The target is a universal stress protein from Pseudomonadota.

Target sequence: MYKHILLSTDGSEVAQKGIEQGLLLAQGLGAKVTIITVTEKLHTYAGPAGGAGWVPAPDEMAEYEAGRKKAAEKVIVDAKEAADRLGIQAQTLHIPDALPAETIVATAQERGCDLIAMSSHGRRGLDRLLLGSQTSEVLAHSPVAVLVVR

Starting minibinder: RRRRRRRARRRPTDRRIPVRVAGRVVTVIPDPEFPDEVTVELPGGEFEMYMDDDQGAEALAVLLLLARLVLAQ

This is the structural model for those sequences.
């Protein structure tokens, strides 16, 4: 049925549940797995009202960017370890400085994935009837089936 | 090109169908307007599948397989 599943994660606990259940499905189907995490470009404008922007000092910016890279690497390592525990040799991708939903859809097409699996949102919401903005965007544009894990 | 406005949530009055999986009961909730969209609820979570037309039976089969795998843990 499905032969190649793209699993998307932002490293949150909700996303990790999606990874683990997507891996179980892939194991049950004998499907290949690609795991992707996308980090958005850092926004340096901190003002909510649209006034003059705030820019960190160069050394503060470099340290912050290094921390974001290390966090993304940990996300990929944790997901790979979950795949390894199930005997799945997953390909892993970290795509920096990109729009998550657009990149997820493009990656599914480029890698020949026939299913995208992702969580409904990144945090516990007060409205259980809503999807997160990234998940909603993937659903609107995906050319392949999408599994949403809640 | 088939692009449809996808729904993000279910109504409380949707039809709920009990199905036995791995000795447990899960709830299948078909979408009344989009037969290719189906949800399976189980203790601790739910799965939703979004597909194009004519794939609802495959979506349900995949969701029930996943439910069995999760409940077997």
């Amino acid at each position: 049925m499905y032969k190649h599943i793209l699993l998307s994660t932002d490293g949150s606990e909700v996303a990790q549940k999606g990874i683990e259940q997507g891996l179980l499905l892939a194991q049950g189907l004998g499907a290949k797995v690609t795991i992707i995490t996308v980090t958005e470009k850092l926004h340096t404008y901190a003002g909510p009202a649209g006034g003059a922007g705030w820019v960190p000092a160069p050394d503060e910016m470099a340290e912050y960017e290094a921390g974001r890279k290390k966090a993304a690497e940990k996300v990929i390592v944790d997901a790979k370890e979950a795949a390894d525990r199930l005997g799945i040799q997953a390909q892993t991708l970290h795509i920096p400085d990109a729009l998550p939903a657009e990149t997820i859809v493009a990656t599914a097409q480029e890698r020949g994935c026939d299913l995208i699996a992702m969580s409904s949102h990144g945090r516990r919401g007060l409205d259980r009837l809503l999807l997160g903005s990234q998940t909603s965007e993937v659903l609107a544009h995906s050319p392949v089936a999408v599994l949403v894990v809640r | 090109r088939r692009r449809r406005r996808r729904r993000a949530r279910r109504r409380p009055t949707d039809r709920r169908i009990p199905v036995r999986v791995a000795g447990r009961v899960v709830t299948v909730i078909p979408d009344p307007e989009f037969p290719d969209e189906v949800t399976v609820e189980l203790p601790g979570g739910e799965f939703e599948m979004y597909m194009d037309d004519d794939q609802g039976a495959e979506a349900l089969a995949v969701l029930l397989l996943l439910a069995r795998l999760v409940l077997a843990q």

All structures and binding outcomes here are in silico predictions, based on how a model rates the interface rather than on measurement.

## Trial 1: R5P + L42Y

Binder R5 lies in the N-terminal loop and L42 in the third strand, and neither keeps a steady contact with the target.

The modelled interface improves greatly, and the variant becomes the running best. P5 still makes no lasting contact, but Y42 forms a hydrogen bond to target Q21. Tyrosine is longer than leucine and ends in a hydroxyl suited to a glutamine amide, which may explain the gain. Proline could also help by stiffening the loop, and this trial cannot separate the two.

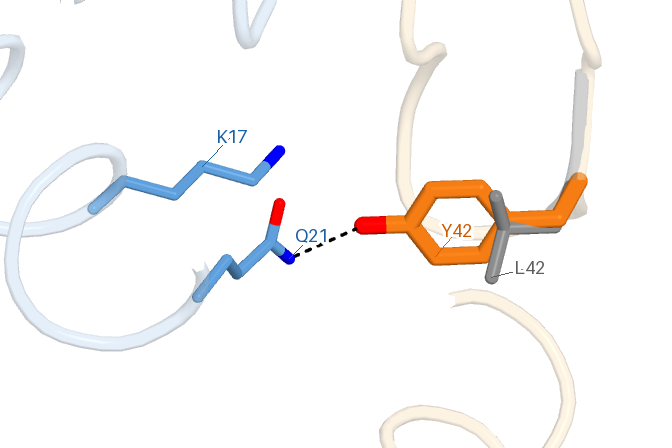
L42Y beside target K17 and Q21, with the old side chain in gray, the new one in orange and target residues in blue. These views use one predicted model apiece and draw its polar contacts as dashes; some don't hold up in repeat predictions, and the text doesn't count them.

## Trial 2: E48W + L65W

E48, in the binder's fourth strand, pairs its backbone with target V148 and forms a salt bridge with target R150. L65, in the binder's helix, rests against target L29.

This variant underperforms badly in silico and is dropped. The model cannot place it reliably on the target, so its contacts are unknown. Tryptophan cannot supply the charge that complements R150, and its large ring may fit poorly at either position.

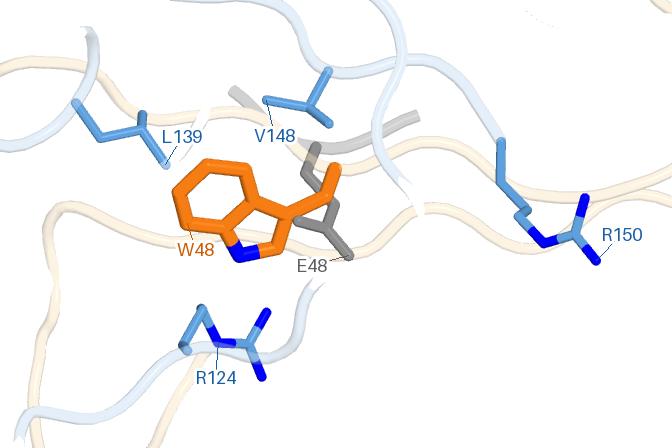
E48W with target R124, L139, V148 and R150.

## Trial 3: M49W + E58Y

Binder M49, also in the fourth strand, nestles against target L115 and L147. E58, in the helix, hydrogen-bonds to the backbone of target M1.

Predicted affinity decreases sharply, and the running best stands. No dependable binding arrangement emerges. Flexible methionine can mould itself to a hydrophobic patch where a rigid indole may not fit, while tyrosine may disrupt the bond to M1. Either could be responsible.

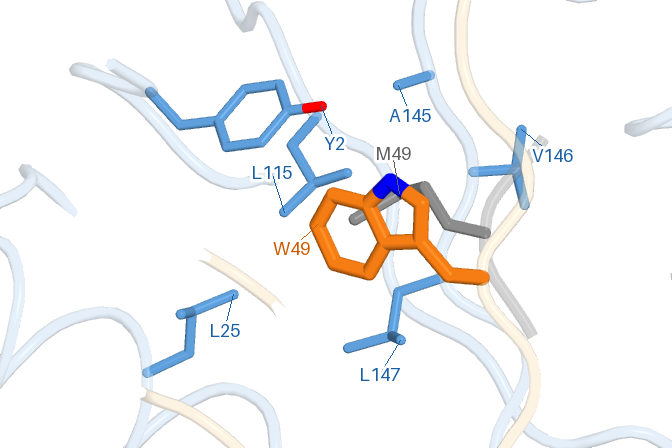
M49W among target Y2, L25, L115, A145, V146 and L147.

## Trial 4: E58L + L66I

Both positions lie in the binder's helix. E58 makes the hydrogen bond to target M1, and L66 sits against target Q21 and L25.

The modelled interface deteriorates severely, so neither substitution is kept. The variant's position on the target is uncertain. A leucine side chain cannot hydrogen-bond to M1. Isoleucine stays hydrophobic, but it branches nearer the backbone, which changes its shape and suits a helix less well.

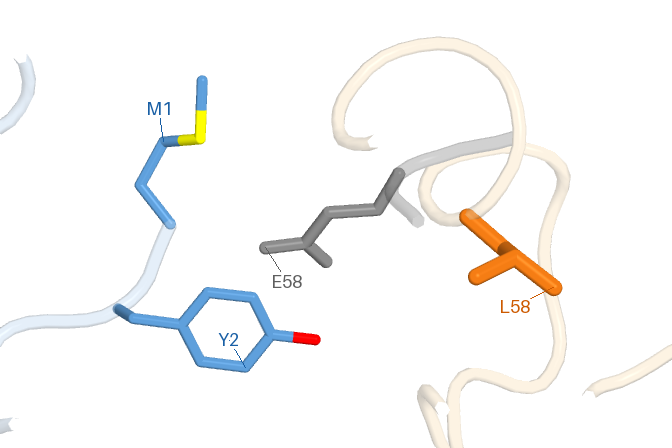
E58L near target M1 and Y2, with the variant laid onto the earlier design's pose.

## Trial 5: R7N + M51V

Binder R7, in the N-terminal loop, has no stable partner on the target. M51, just past the fourth strand, leans on target A145.

The pair outperforms the running best in silico and is carried forward. N7 only grazes target L130, and V51 lightly brushes target Y2 and A145. Such faint contacts do not explain the gain, and it cannot be assigned to either substitution.

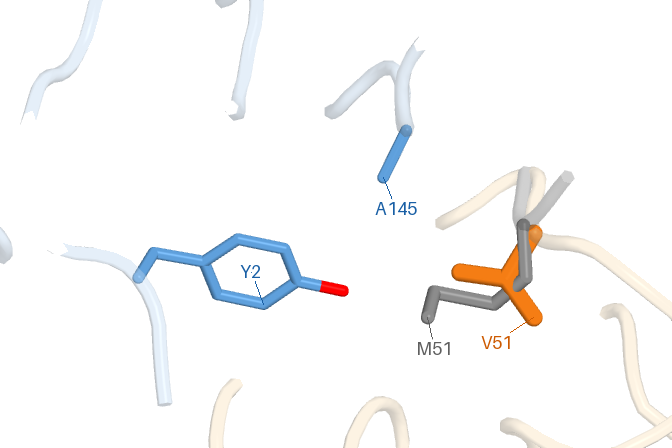
M51V beside target Y2 and A145.

## Trial 6: R3K + L65V

In the running best, binder R3 lies against target L139, and L65 touches target L25 and L29.

Predicted affinity decreases, and the variant is set aside. The binder settles in a different orientation, with neither K3 nor V65 in steady contact. Valine may be too short to reach the target's leucines, and lysine may not reproduce arginine's packing, though the changed pose makes the cause hard to locate.

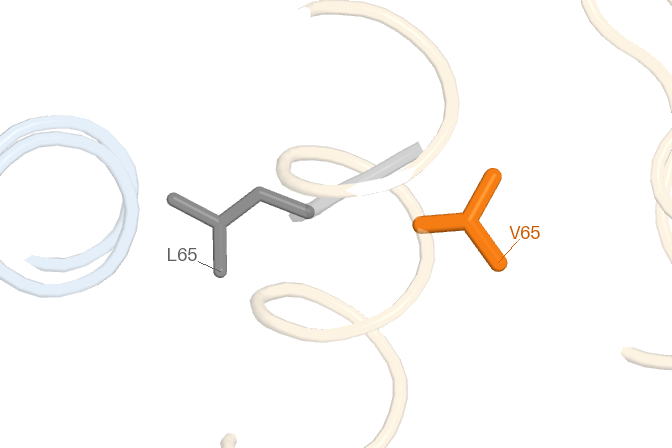
L65V, with the old binder laid onto the new pose and no target residue close enough to draw.

## Trial 7: R3W + R24K

Binder R3 contacts target L139, whereas R24, in the binder's second strand, has no lasting contact.

The modelled interface is essentially unchanged, and the running best stays. W3 covers target L139 and A140, while K24 remains unengaged. Elsewhere, binder R10 picks up target R128 and binder F47 picks up target V149. Tryptophan seems compatible with this nonpolar patch, but the added contacts bring no net gain.

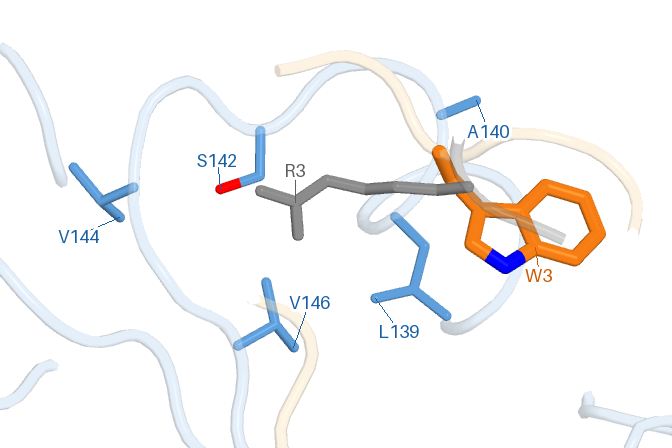
R3W with target L139, A140, S142, V144 and V146.

## Trial 8: E46P + E58D

Binder E46, in the fourth strand, holds target R150 through backbone pairing, side-chain packing and a salt bridge. E58 hydrogen-bonds to the backbone of target M1 and lies against M1 and Y2.

In silico, the variant underperforms by a wide margin and is discarded. The model finds no convincing way to dock it. Proline lacks both the charge and the backbone NH, so it probably disturbs the salt bridge and strand pairing together. Aspartate keeps the charge at position 58 but may not reach M1.

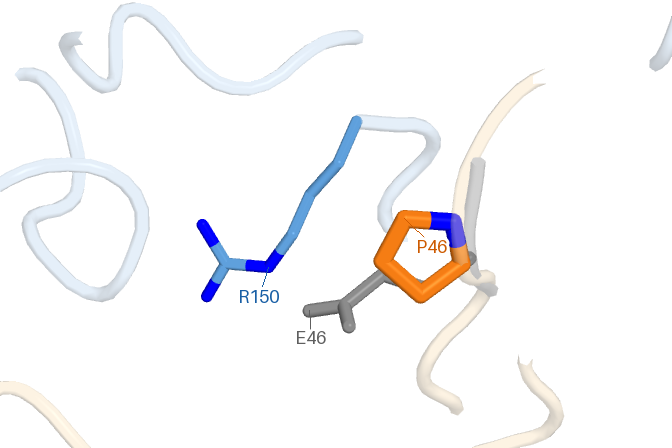
E46P next to target R150.

## Trial 9: R6L + L66D

R6, in the binder's N-terminal loop, touches target L130. Binder L66 fits against target Q21, L25 and L147.

A steep decrease in predicted affinity leaves the running best in place. The complex is too uncertain for contacts to be read. Putting a carboxylate against leucines means stripping away its water with little in return, so L66D is the likelier cause, although R6L may contribute.

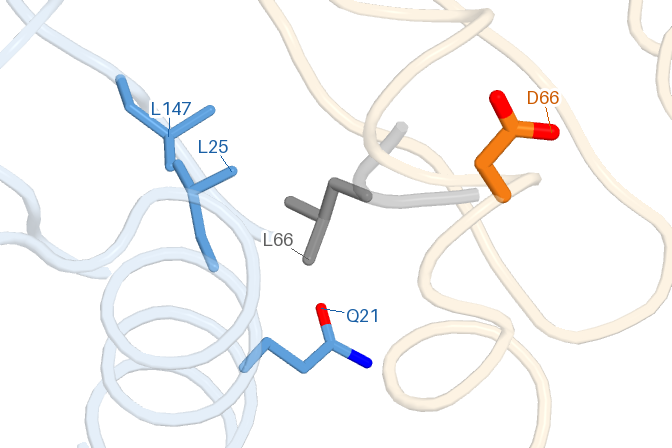
L66D near target Q21, L25 and L147, with the variant laid onto the earlier design's pose.

## Trial 10: A8R + Y50F

Binder A8 just skims target L130. Y50, in the fourth strand, lies against target L139 and V148 and pairs its backbone with target V146.

Predicted affinity holds level, and the substitutions are not adopted. F50 preserves all of those tyrosine contacts. R8 finds no steady partner, while binder N7 gains a hydrogen bond to the backbone of target L131. The ring and backbone at position 50 appear to matter more than the hydroxyl.

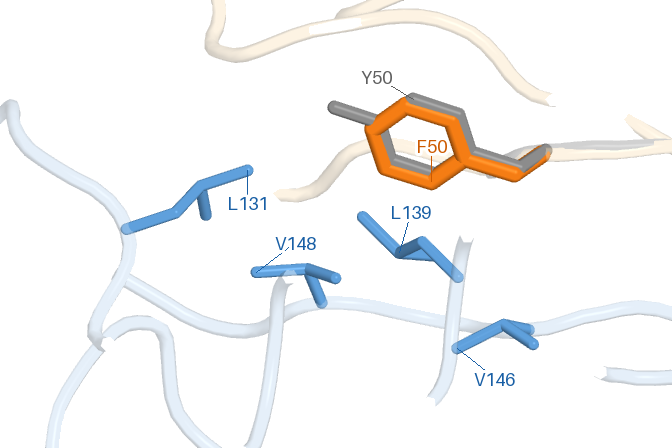
Y50F with target L131, L139, V146 and V148.

## Trial 11: R3W + P30V

Binder R3 still rests on target L139. P30, in the binder's second strand, makes no steady contact.

The modelled interface improves, and both substitutions enter the running best. W3 lies against target L139 and V144 and forms a backbone-to-backbone hydrogen bond with L139, while V30 stays out of contact. Binder P5 now meets target L131 and binder E48 adds packing against target R150, though binder L65 loses target L25.

The tryptophan may anchor the loop, and valine may steady the binder's own sheet, which it suits better than proline does. R3W gave no gain alongside R24K, so it cannot take the credit alone.

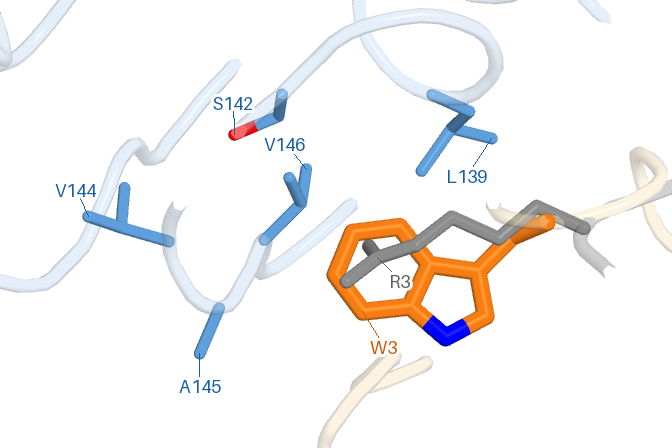
R3W with target L139, S142, V144, A145 and V146.

## Trial 12: E46D + L66K

Binder E46 makes its backbone pairing, packing and salt bridge with target R150, and L66 contacts target Q21 and L25.

The variant falls far short of the running best in silico and is rejected. Its placement on the target is unresolved. Aspartate is shorter than glutamate and less favorable in a strand, while lysine brings a charge to a largely hydrophobic contact. Isoleucine, aspartate and lysine at position 66 have all accompanied large losses, suggesting a need for leucine's shape as well as its hydrophobicity, but each came with another substitution.

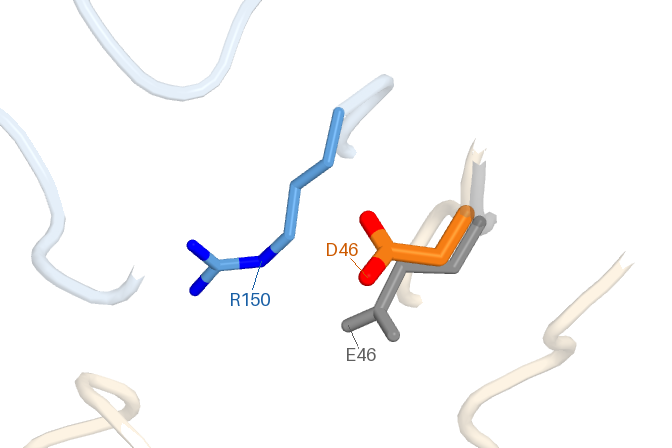
E46D beside target R150, with the variant laid onto the earlier design's pose.

## Trial 13: A8P + F47Y

Binder A8 now touches target L129, and F47, in the fourth strand, lies against target Q21.

The modelled interface neither improves nor deteriorates appreciably, so the running best is retained. P8 keeps the L129 contact. Y47 hydrogen-bonds to Q21 and presses against target Q21, L147 and V149, but neighboring binder E46 loses its salt bridge to target R150. The gains and the loss may cancel.

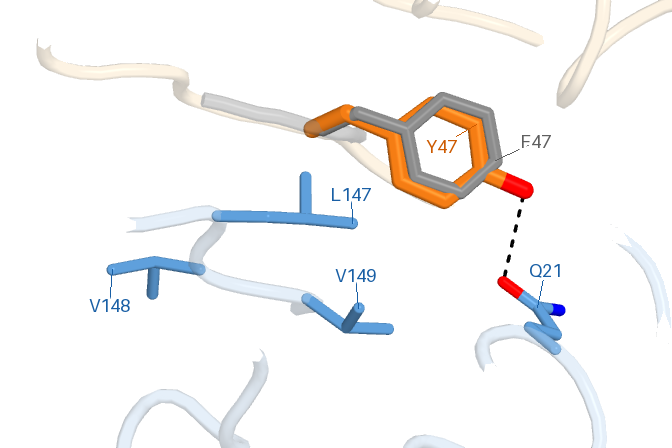
F47Y with target Q21, L147, V148 and V149.

## Trial 14: R2P + G56R

Binder R2 makes only glancing contact with target L139 and A140. G56, in the helix, has no steady contact.

The variant performs on a par with the running best in silico and is not kept. Neither P2 nor R56 engages the target steadily. Binder V51 gains packing with target A145, while binder W3, P5 and L69 lose target V144, L131 and L24, respectively. These peripheral shifts seem to matter little overall.

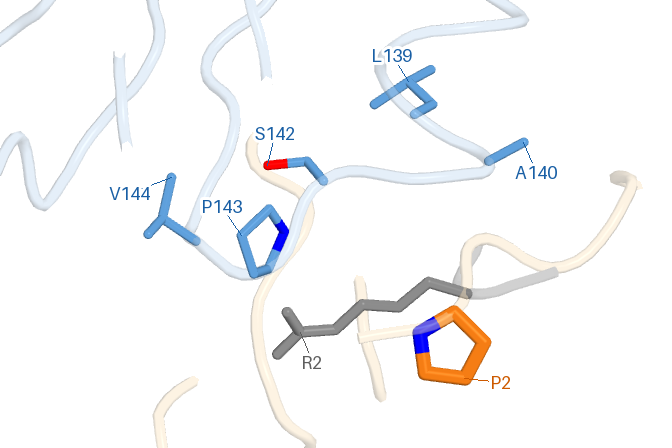
R2P near target L139, A140, S142, P143 and V144.

## Trial 15: P5I + L65W

In the running best, binder P5 sits against target L131 and L139, and L65 against target L29.

The modelled interface deteriorates, and the running best stands. I5 has no steady contact, and W65 merely brushes target G28. Binder F47 gains target L147, but binder E46 loses its salt bridge to target R150 and binder L66 loses target Q21. Proline may have held the loop in a useful shape. At position 65, neither smaller valine nor larger tryptophan has reproduced leucine's packing, which suggests a size preference, though neither was tested alone.

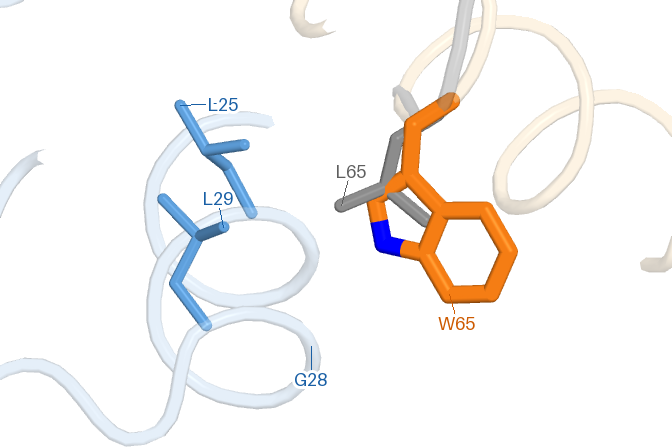
L65W with target L25, G28 and L29.

## Trial 16: R2P + Q55E

Binder R2 lightly touches target L139 and A140, and Q55, in the loop before the helix, has no lasting contact.

Predicted affinity stays about the same, and the variant is not carried forward. P2 grazes A140, E55 remains unengaged, and binder L69 loses target L24. Both substitutions lie at the margins of the interface, which probably explains their small net effect.

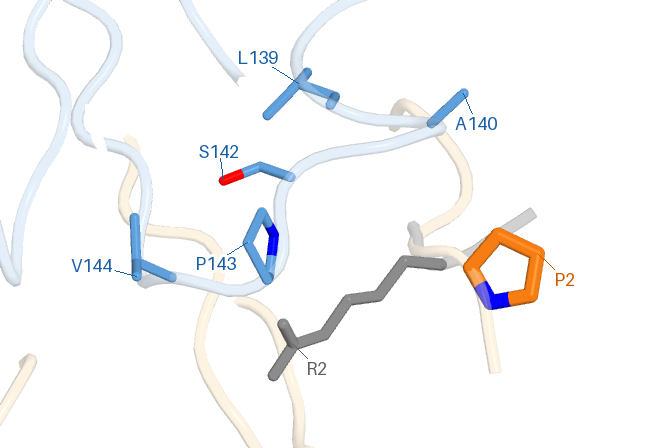
R2P beside target L139, A140, S142, P143 and V144.

## The resulting design

The overall best comes from trial 11 and carries R3W + P5 in its first few residues, with the full set of changes being R3W + R5P + R7N + P30V + L42Y + M51V. It far outperforms the starting design in silico, and the model is confident in its interface.

Final minibinder: RRWRPRNARRRPTDRRIPVRVAGRVVTVIVDPEFPDEVTVEYPGGEFEMYVDDDQGAEALAVLLLLARLVLAQ

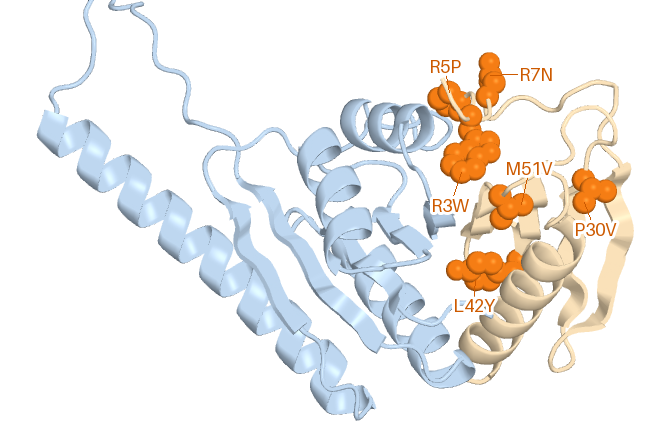
The whole final complex, with the target in pale blue, the binder in pale orange and side chains that differ from the start as orange spheres.

The predictions favor a binder strand that pairs with the target's V146 to R150 strand through the backbones of binder positions 46, 48 and 50. Glutamates at 46 and 48 complement target R150, and a flexible hydrophobic residue at 49 meets target Y2 and L147. Phenylalanine and tyrosine both appear acceptable at 47 and 50.

On the binder's helix, the predictions favor glutamate at 58 beside target M1 and leucines at 65 and 66 against target L29, L25 and Q21, with V62, L69 and V70 extending the nonpolar face. Around this core, the best design places a hydrogen-bonding tyrosine at 42 against target Q21, and tryptophan at 3 and proline at 5 over the patch formed by target L131, L139 and V144.

Because substitutions came in pairs, individual effects remain inferences. The predictions nonetheless argue against proline or aspartate at binder position 46, tryptophan at 48 or 49, replacing E58, resizing L65, and placing a charged or beta-branched side chain at 66.